The target is an N-acetyltransferase from the Terrabacteria group.

Target sequence: MGLTLRAARPGEAAELTELVMRSKAHWGYDEEFLDRVRPALTVGDHQLPTTVVAEYDGREAGVATLIGEPPEGELDLLFVDPWAIGLGIGKALFLDSLDRARLRGFTRLLIESDPYAEEFYLHMGAVRIGETVSSATGRSLPLLAYEV

Starting minibinder: MIDAFERIFKFFSEVDEEKEFAEKAFEAFKEVFEKYENGEIDLFGEEAKEEFIEIFEEKMKDNPELLGKYNLEELFDRALDIYVEIKYMPGAK

Here is the predicted structure of the unmutated complex.
């Protein structure tokens, strides 16, 4: 079956949030840190209309959410479930997000990258434009931009 | 943790059924990667791609027709995509 992308379905917010948290935990963050960051990584029911789910062989493998108003958007969430690392999920979700951004009239996407993921976005063609401070943790995050 | 090189070798093995193809493509990729680790080349620049092709062509010089079936730049790009995804798993926020 391989990789497919679909819109998030009603009722999936909680399980998608857990996917995001598994992905975040993969880098070795401790439980105290994960608890602090969880509100910022929660998929809300109101976000489902702009959320895309990747499936691999029928199993949920990743998620991406766009936010913002034209012309400037934000790649709010993009995460790959650890069991699916290396299957092309991240690139597929990123490229799909660019297509969706163009359809919505965005001309630029901002990305507040996890420090561990910065090189992924640079490889995809994003450019580092600075840094931002996480309100949840107080840490500095790479701030990237992609001209759509 | 998933081994990026194991996955890259598997990718090359799926491109062509000849074992020599996968073995020598992988060896070429590893030689470029070693130069990158030594600071001699930018893995993500055009020079790395050109170096991969040059090494792979030399290793396959007794079977050049096999290489002519494929876009060698694209093969390097695909192997690099695998490396990046495993090494730097995406995470926005």
């Amino acid at each position: 079956m391989g990789l497919t992308l679909r819109a998030a379905r009603p009722g999936e917010a909680a399980e998608l949030t857990e996917l995001v948290m598994r992905s975040k935990a993969h880098w070795g963050y401790d439980e105290e840190f994960l608890d602090r960051v969880r509100p910022a990584l929660t998929v809300g029911d109101h976000q489902l209309p702009t959320t895309v789910v990747a499936e691999y062989d029928g199993r949920e493998a990743g998620v991406a959410t766009l936010i913002g108003e034209p012309p400037e958007g934000e790649l709010d969430l993009l995460f790959v479930d650890p069991w699916a690392i290396g299957l092309g999920i991240g690139k597929a979700l990123f490229l799909d997000s660019l297509d969706r951004a163009r359809l919505r009239g965005f001309t630029r996407l901002l990305i507040e990258s996890d420090p561990y993921a910065e090189e992924f976005y640079l490889h995809m063609g994003a450019v580092r434009i600075g840094e931002t401070v996480s309100s949840a943790t107080g840490r500095s995050l790479p701030l990237l931009a992609y001209e759509v | 943790m998933i081994d990026a090189f194991e996955r890259i070798f598997k990718f090359f093995s799926e491109v062509d059924e000849e074992k020599e193809f996968a073995e020598k493509a992988f060896e070429a990729f590893k030689e470029v990667f070693e130069k990158y680790e030594n600071g001699e080349i930018d893995l993500f620049g055009e020079e790395a791609k050109e170096e991969f092709i040059e090494i792979f062509e030399e290793k396959m010089k007794d079977n050049p027709e096999l290489l002519g079936k494929y876009n060698l730049e694209e093969l390097f790009d695909r192997a690099l995509d695998i490396y990046v995804e495993i090494k730097y798993m995406p995470g926005a926020k």

Every structure and binding effect described here is a computational prediction, not a measurement.

## Step 1: Tail position 90

Consider P90→V. Relative to the running best, initially the starting design, predicted affinity is neither raised nor lowered. In the binder's C-terminal tail, proline rests against the target's L78, V80 and F120. Valine keeps these contacts and adds target G90, suggesting that either compact nonpolar residue suits this greasy patch. Proline stays.

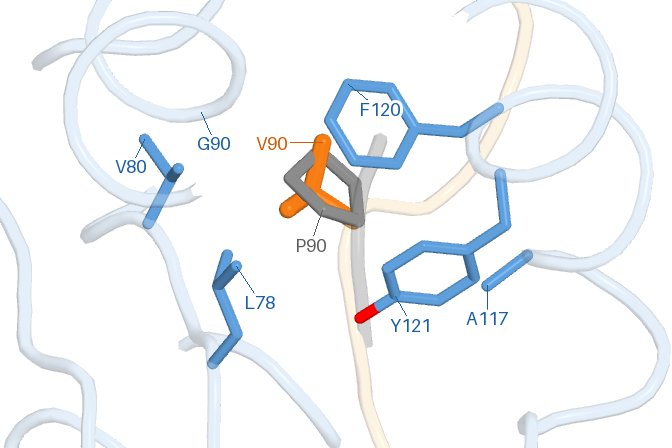
P90→V near target L78, V80 and F120, with the old side chain gray, the new one orange and target residues blue. Dashes in these pictures mark polar contacts in a single prediction; the text follows the consensus of the predictions, so the two can differ.

## Step 2: Helix positions 80 and 81

Introducing L80→M/D81→I decreases predicted affinity. In the binder's last helix, L80 touches target H123, while D81 hydrogen-bonds to that histidine and forms a salt bridge with target K91. Isoleucine can make neither bond, a plausible cost, but the variant has no reliable pose and the two replacements cannot be judged separately. Both are dropped.

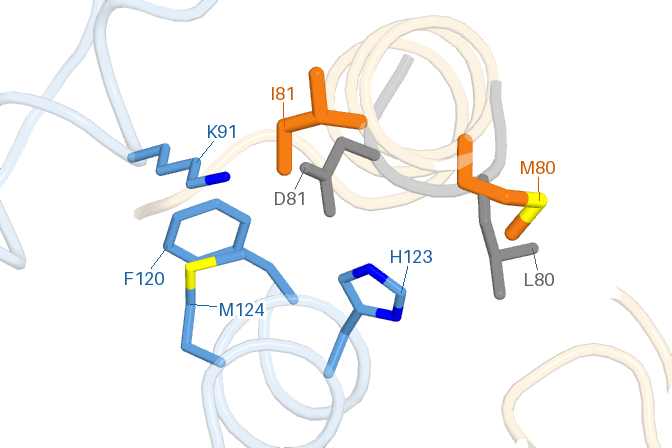
L80→M/D81→I near target K91, F120 and H123.

## Step 3: Positions 81 and 88

With D81→S/Y88→D included, the binder is expected to underperform the running best. Serine removes the charge that pairs with target K91. In the tail, Y88 lies against target E119 and F120, so aspartate could put like charges together while giving up an aromatic surface. Either might hurt, but the model cannot place this variant with confidence. Neither is kept.

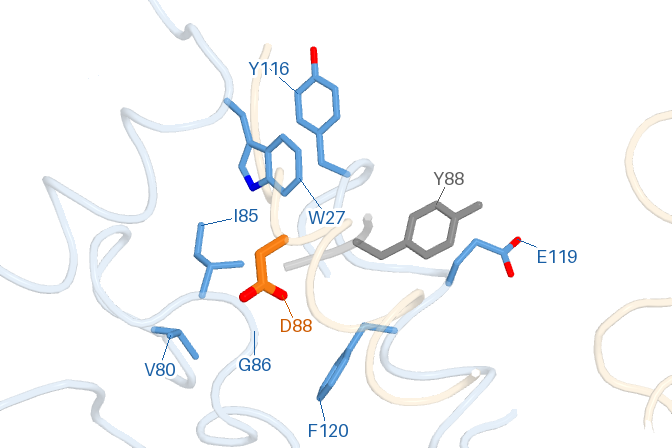
Y88→D near target E119 and F120, with the variant laid onto the earlier design's pose.

## Step 4: Positions 1 and 89

With M1→H/M89→W, the modelled complex stays about as strong as before. The binder's M1 has no steady target contact, while its M89 lies against target S23, H26, W27 and I85. The variant's pose is uncertain, so the tie says little about whether tryptophan fits there. Both methionines stay.

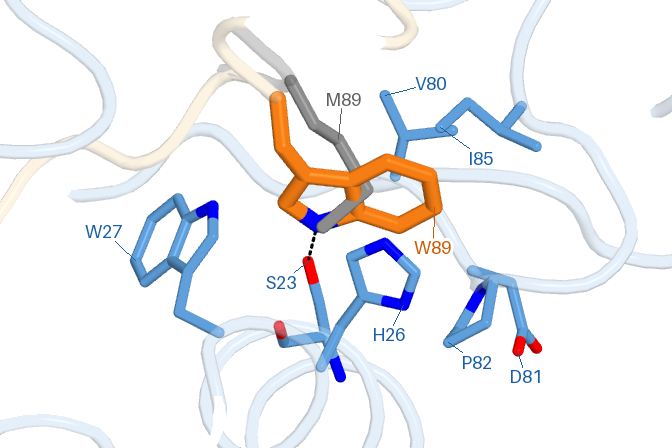
M89→W near target S23, H26, W27 and I85.

## Step 5: Tail position 89

Consider M89→P. Predicted affinity rises greatly. Proline gives up methionine's contacts with target S23 and H26 but keeps W27 and I85, and the backbone of binder G91 gains a hydrogen bond to target Y121. Since the side chain touches less, the benefit may come from its ring, which restricts the backbone and could hold the tail in a binding shape. This becomes the running best.

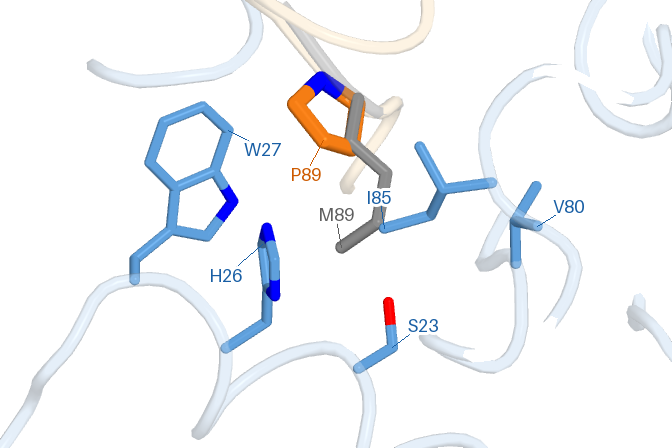
M89→P near target S23, H26, W27 and I85.

## Step 6: Position 89 again

Introducing P89→I sharply decreases predicted affinity. Proline's contacts with target W27 and I85 give way to an unresolved pose. Isoleucine is hydrophobic too, so proline's advantage probably lies in its shape and backbone constraint. P89 stays.

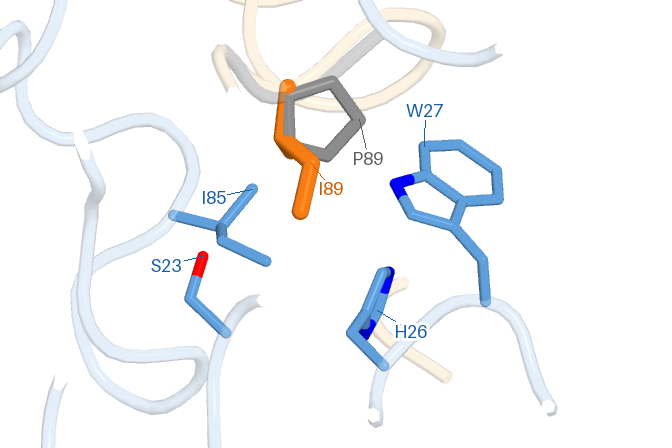
P89→I near target W27 and I85.

## Step 7: Positions 85 and 93

With E85→W/K93→Y included, the binder is predicted to underperform the running best. In the last helix, E85 hydrogen-bonds to the backbone of target G88 and G90. Tryptophan touches the same stretch without those bonds. At the tail's tip, tyrosine trades K93's salt bridges with target E74 and D76 for hydrogen bonds, and adds contacts including target A40, L41 and L141. The extra surface apparently fails to repay the lost polar interactions, though neither replacement is isolated. Both are dropped.

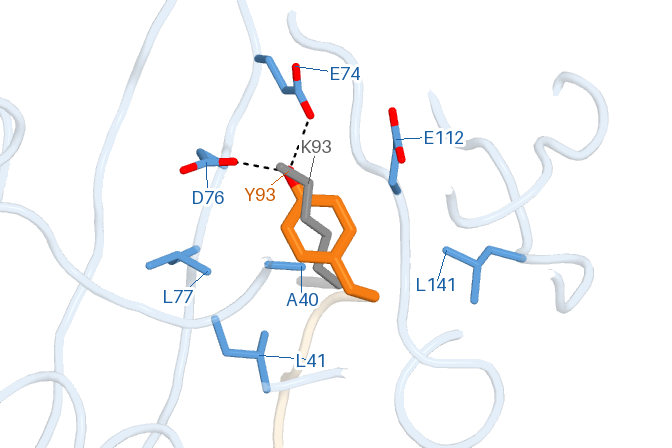
K93→Y near target A40, L41, E74, D76 and L141.

## Step 8: Tail position 93

With K93→R, the modelled complex holds about as well as before. Arginine preserves the salt bridges to target E74 and D76, along with the backbone's hydrogen bonds to target K24 and E112. Either positive side chain seems to suit this acidic spot. Lysine stays.

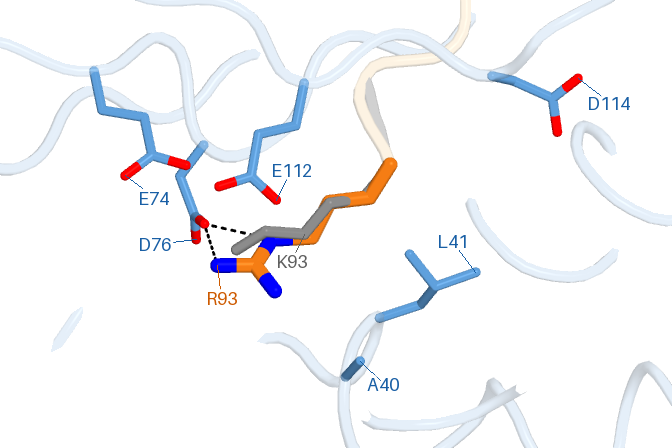
K93→R near target E74, D76 and E112.

## Step 9: Helix position 81

Consider D81→E. Predicted affinity falls. Glutamate keeps the salt bridge with target K91 but loses the hydrogen bond to target H123. Charge alone therefore seems insufficient: the shorter aspartate apparently places its carboxylate where it can serve both partners. D81 stays.

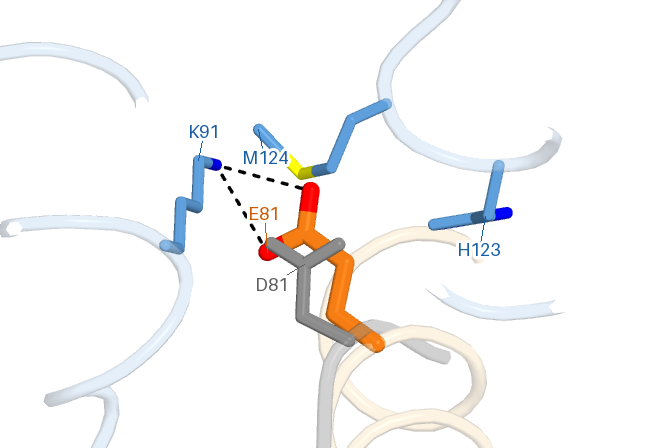
D81→E near target K91 and H123.

## Step 10: Loop position 44

Introducing F44→L leaves predicted affinity essentially unchanged. Both side chains touch target H123 from a binder loop, so an aromatic ring appears unnecessary. Elsewhere, binder R7 and I86 lose their contacts with target I85, at no evident cost. Phenylalanine stays.

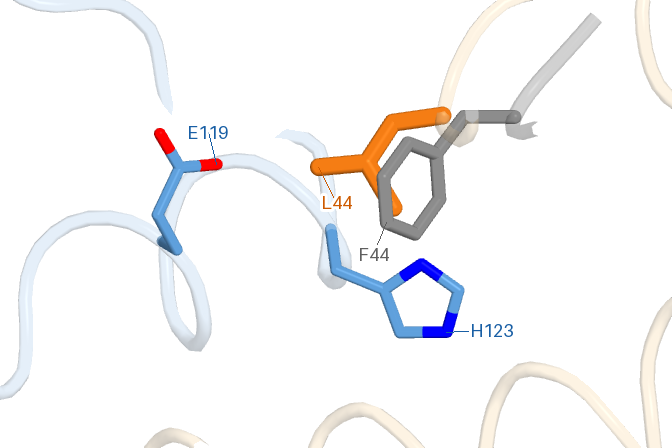
F44→L near target E119 and H123.

## Step 11: Helix position 85

As long as E85→L is included, the binder is expected to fall far below the running best. Target G88 and G90 lie where a loop enters a helix, a place where exposed backbone NH groups often welcome a negative charge. Leucine cannot make glutamate's hydrogen bonds there, and no dependable pose emerges. Losing those bonds is the likely cause, consistent with the tryptophan variant in step 7. E85 stays.

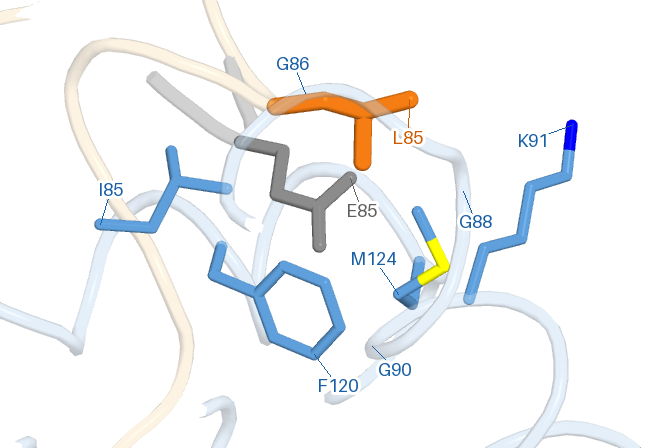
E85→L near target G86, G88 and G90.

## Step 12: Positions 71 and 92

Owing to N71→S/A92→V, the modelled complex strengthens. Binder position 71, in a loop, has no steady target contact before or after. In the tail, A92 touches target L77 and L78, and its backbone hydrogen-bonds to L78 and Y121. Valine instead touches target L77 and F79, with a backbone bond to target K24.

Next door, binder K93 loses its salt bridge to target E74 but gains contact with L41 and hydrogen bonds to the backbone of A40 and D76. A better-seated tail is a reasonable explanation, though serine's share is unknown. Both replacements enter the running best.

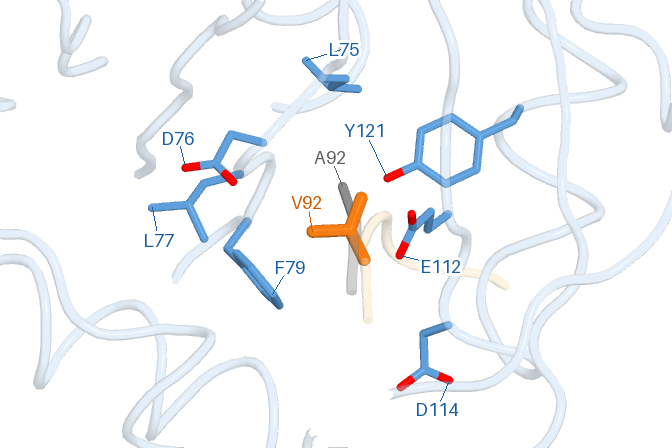
A92→V near target D76, L77, F79 and Y121.

## Step 13: Tail position 91

Consider G91→W. Predicted affinity drops steeply. Glycine's backbone hydrogen-bonds to target L78, D114 and Y121. Tryptophan reaches many residues, including target S23, W27, Y29 and F79, but of those original bonds keeps only the one to D114. Binder V92 also changes partners, suggesting that the bulky ring pushes the tail out of position. Glycine stays.

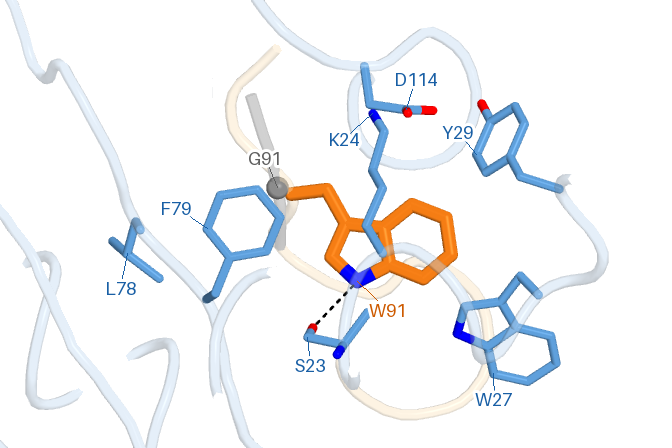
G91→W near target S23, W27, Y29, F79 and D114.

## Step 14: Position 44 again

Introducing F44→L into the updated running best leaves predicted affinity about the same. Leucine again takes over the contact with target H123, reinforcing the impression that either hydrophobic side chain will do. F44 stays.

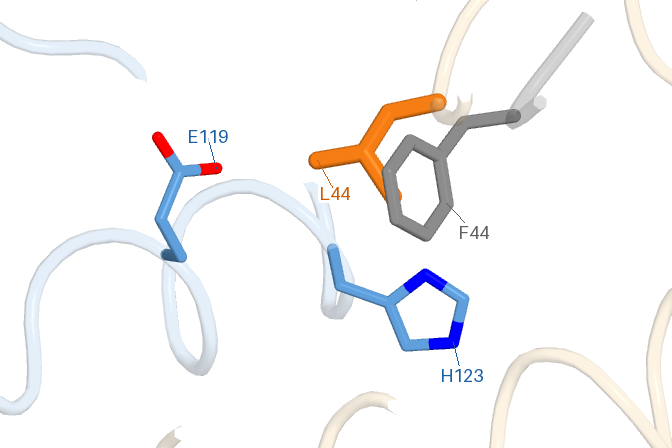
F44→L beside target E119 and H123.

## Step 15: Position 91 again

With G91→H included, the binder is predicted to underperform the running best. Histidine adds contacts, including target W27, F79 and Y116, and keeps the backbone bonds to D114 and Y121. Like tryptophan, however, it loses the backbone bond to target L78. Glycine, which stays, probably lets the tail lie closer to that strand than either ring does.

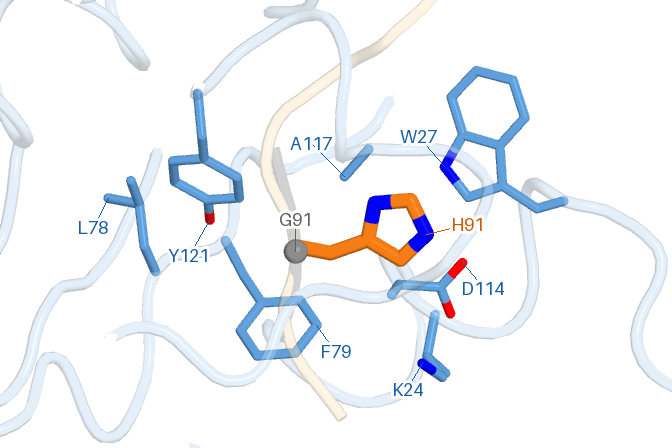
G91→H near target W27, L78, F79, D114 and Y121.

## Step 16: Helix position 86

Owing to I86→T, the modelled complex strengthens. Near the end of the binder's last helix, isoleucine touches target I85 and G86, while threonine touches only I85. Meanwhile R7, in the binder's first helix, gains a hydrogen bond to the backbone of target W83 and contacts with G86 and L87. The smaller residue may let R7 settle against this target loop. T86 is carried forward.

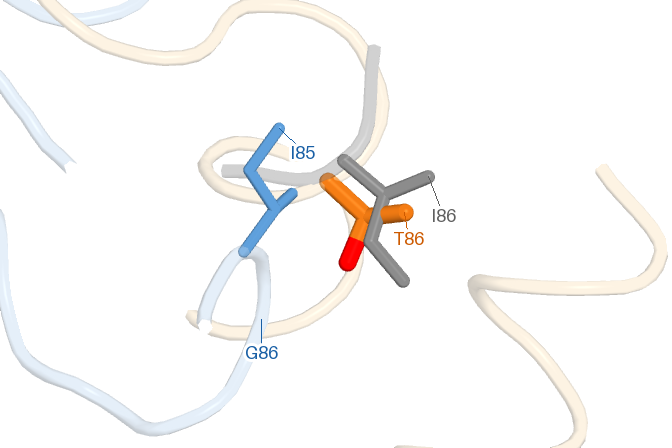
I86→T near target I85 and G86.

## Step 17: Position 86 again

Consider T86→N. Predicted affinity is lowered. Both residues touch target I85, so the contacts do not explain the difference. Threonine's branched shape and methyl group may suit that nonpolar neighbor better than an amide does. T86 stays.

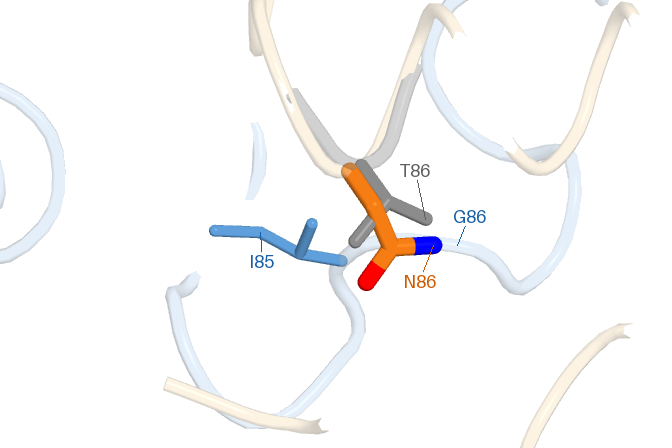
T86→N near target I85 and G86.

## Step 18: Position 93 again

Introducing K93→R leaves predicted affinity roughly unchanged. Arginine keeps lysine's contacts, including the salt bridge to target D76, and adds a bridge to E74, a contact with L141 and a backbone bond to K24. The additions bring no clear benefit, so lysine stays.

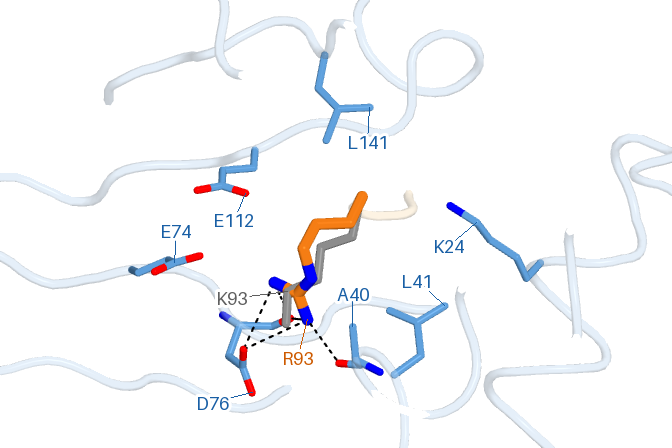
K93→R near target K24, E74, D76 and L141.

## What this target wants

The best design carries N71→S/I86→T/M89→P/A92→V. It has a confidently modelled interface and is predicted to bind far better than the starting design.

Final sequence: MIDAFERIFKFFSEVDEEKEFAEKAFEAFKEVFEKYENGEIDLFGEEAKEEFIEIFEEKMKDNPELLGKYSLEELFDRALDIYVETKYPPGVK

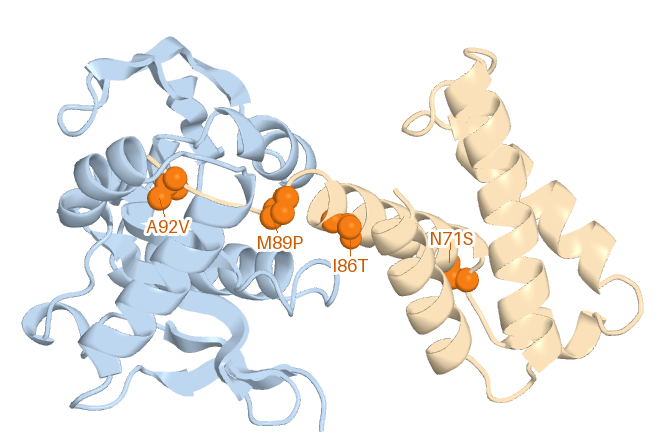
The final complex, with the target pale blue, the binder pale orange and side chains that differ from the start shown as orange spheres.

The predictions favor a binder whose last helix and tail carry most of the interface. On the helix, they favor aspartate at 81, reaching target K91 and H123, and glutamate at 85, bonding to the target backbone around G88 and G90. At 86 they prefer threonine, with binder R7 lying along the nearby target loop. Binder position 44 accepts phenylalanine or leucine against target H123.

In the tail, proline at 89, beside target W27 and I85, gives the only large predicted gain. Position 90 takes proline or valine, while 91 favors glycine, whose backbone bonds to target L78, D114 and Y121. Valine at 92 suits target L77 and F79, although it is tested only together with S71. Position 93 accepts lysine or arginine near target D76.

The predictions argue against lengthening the binder's D81, making position 85 hydrophobic, putting asparagine at 86, swapping P89 for isoleucine or adding a bulky ring at 91. Extra contacts alone are a poor guide here: well-placed carboxylates and a tail that keeps its backbone close to the target appear to matter more.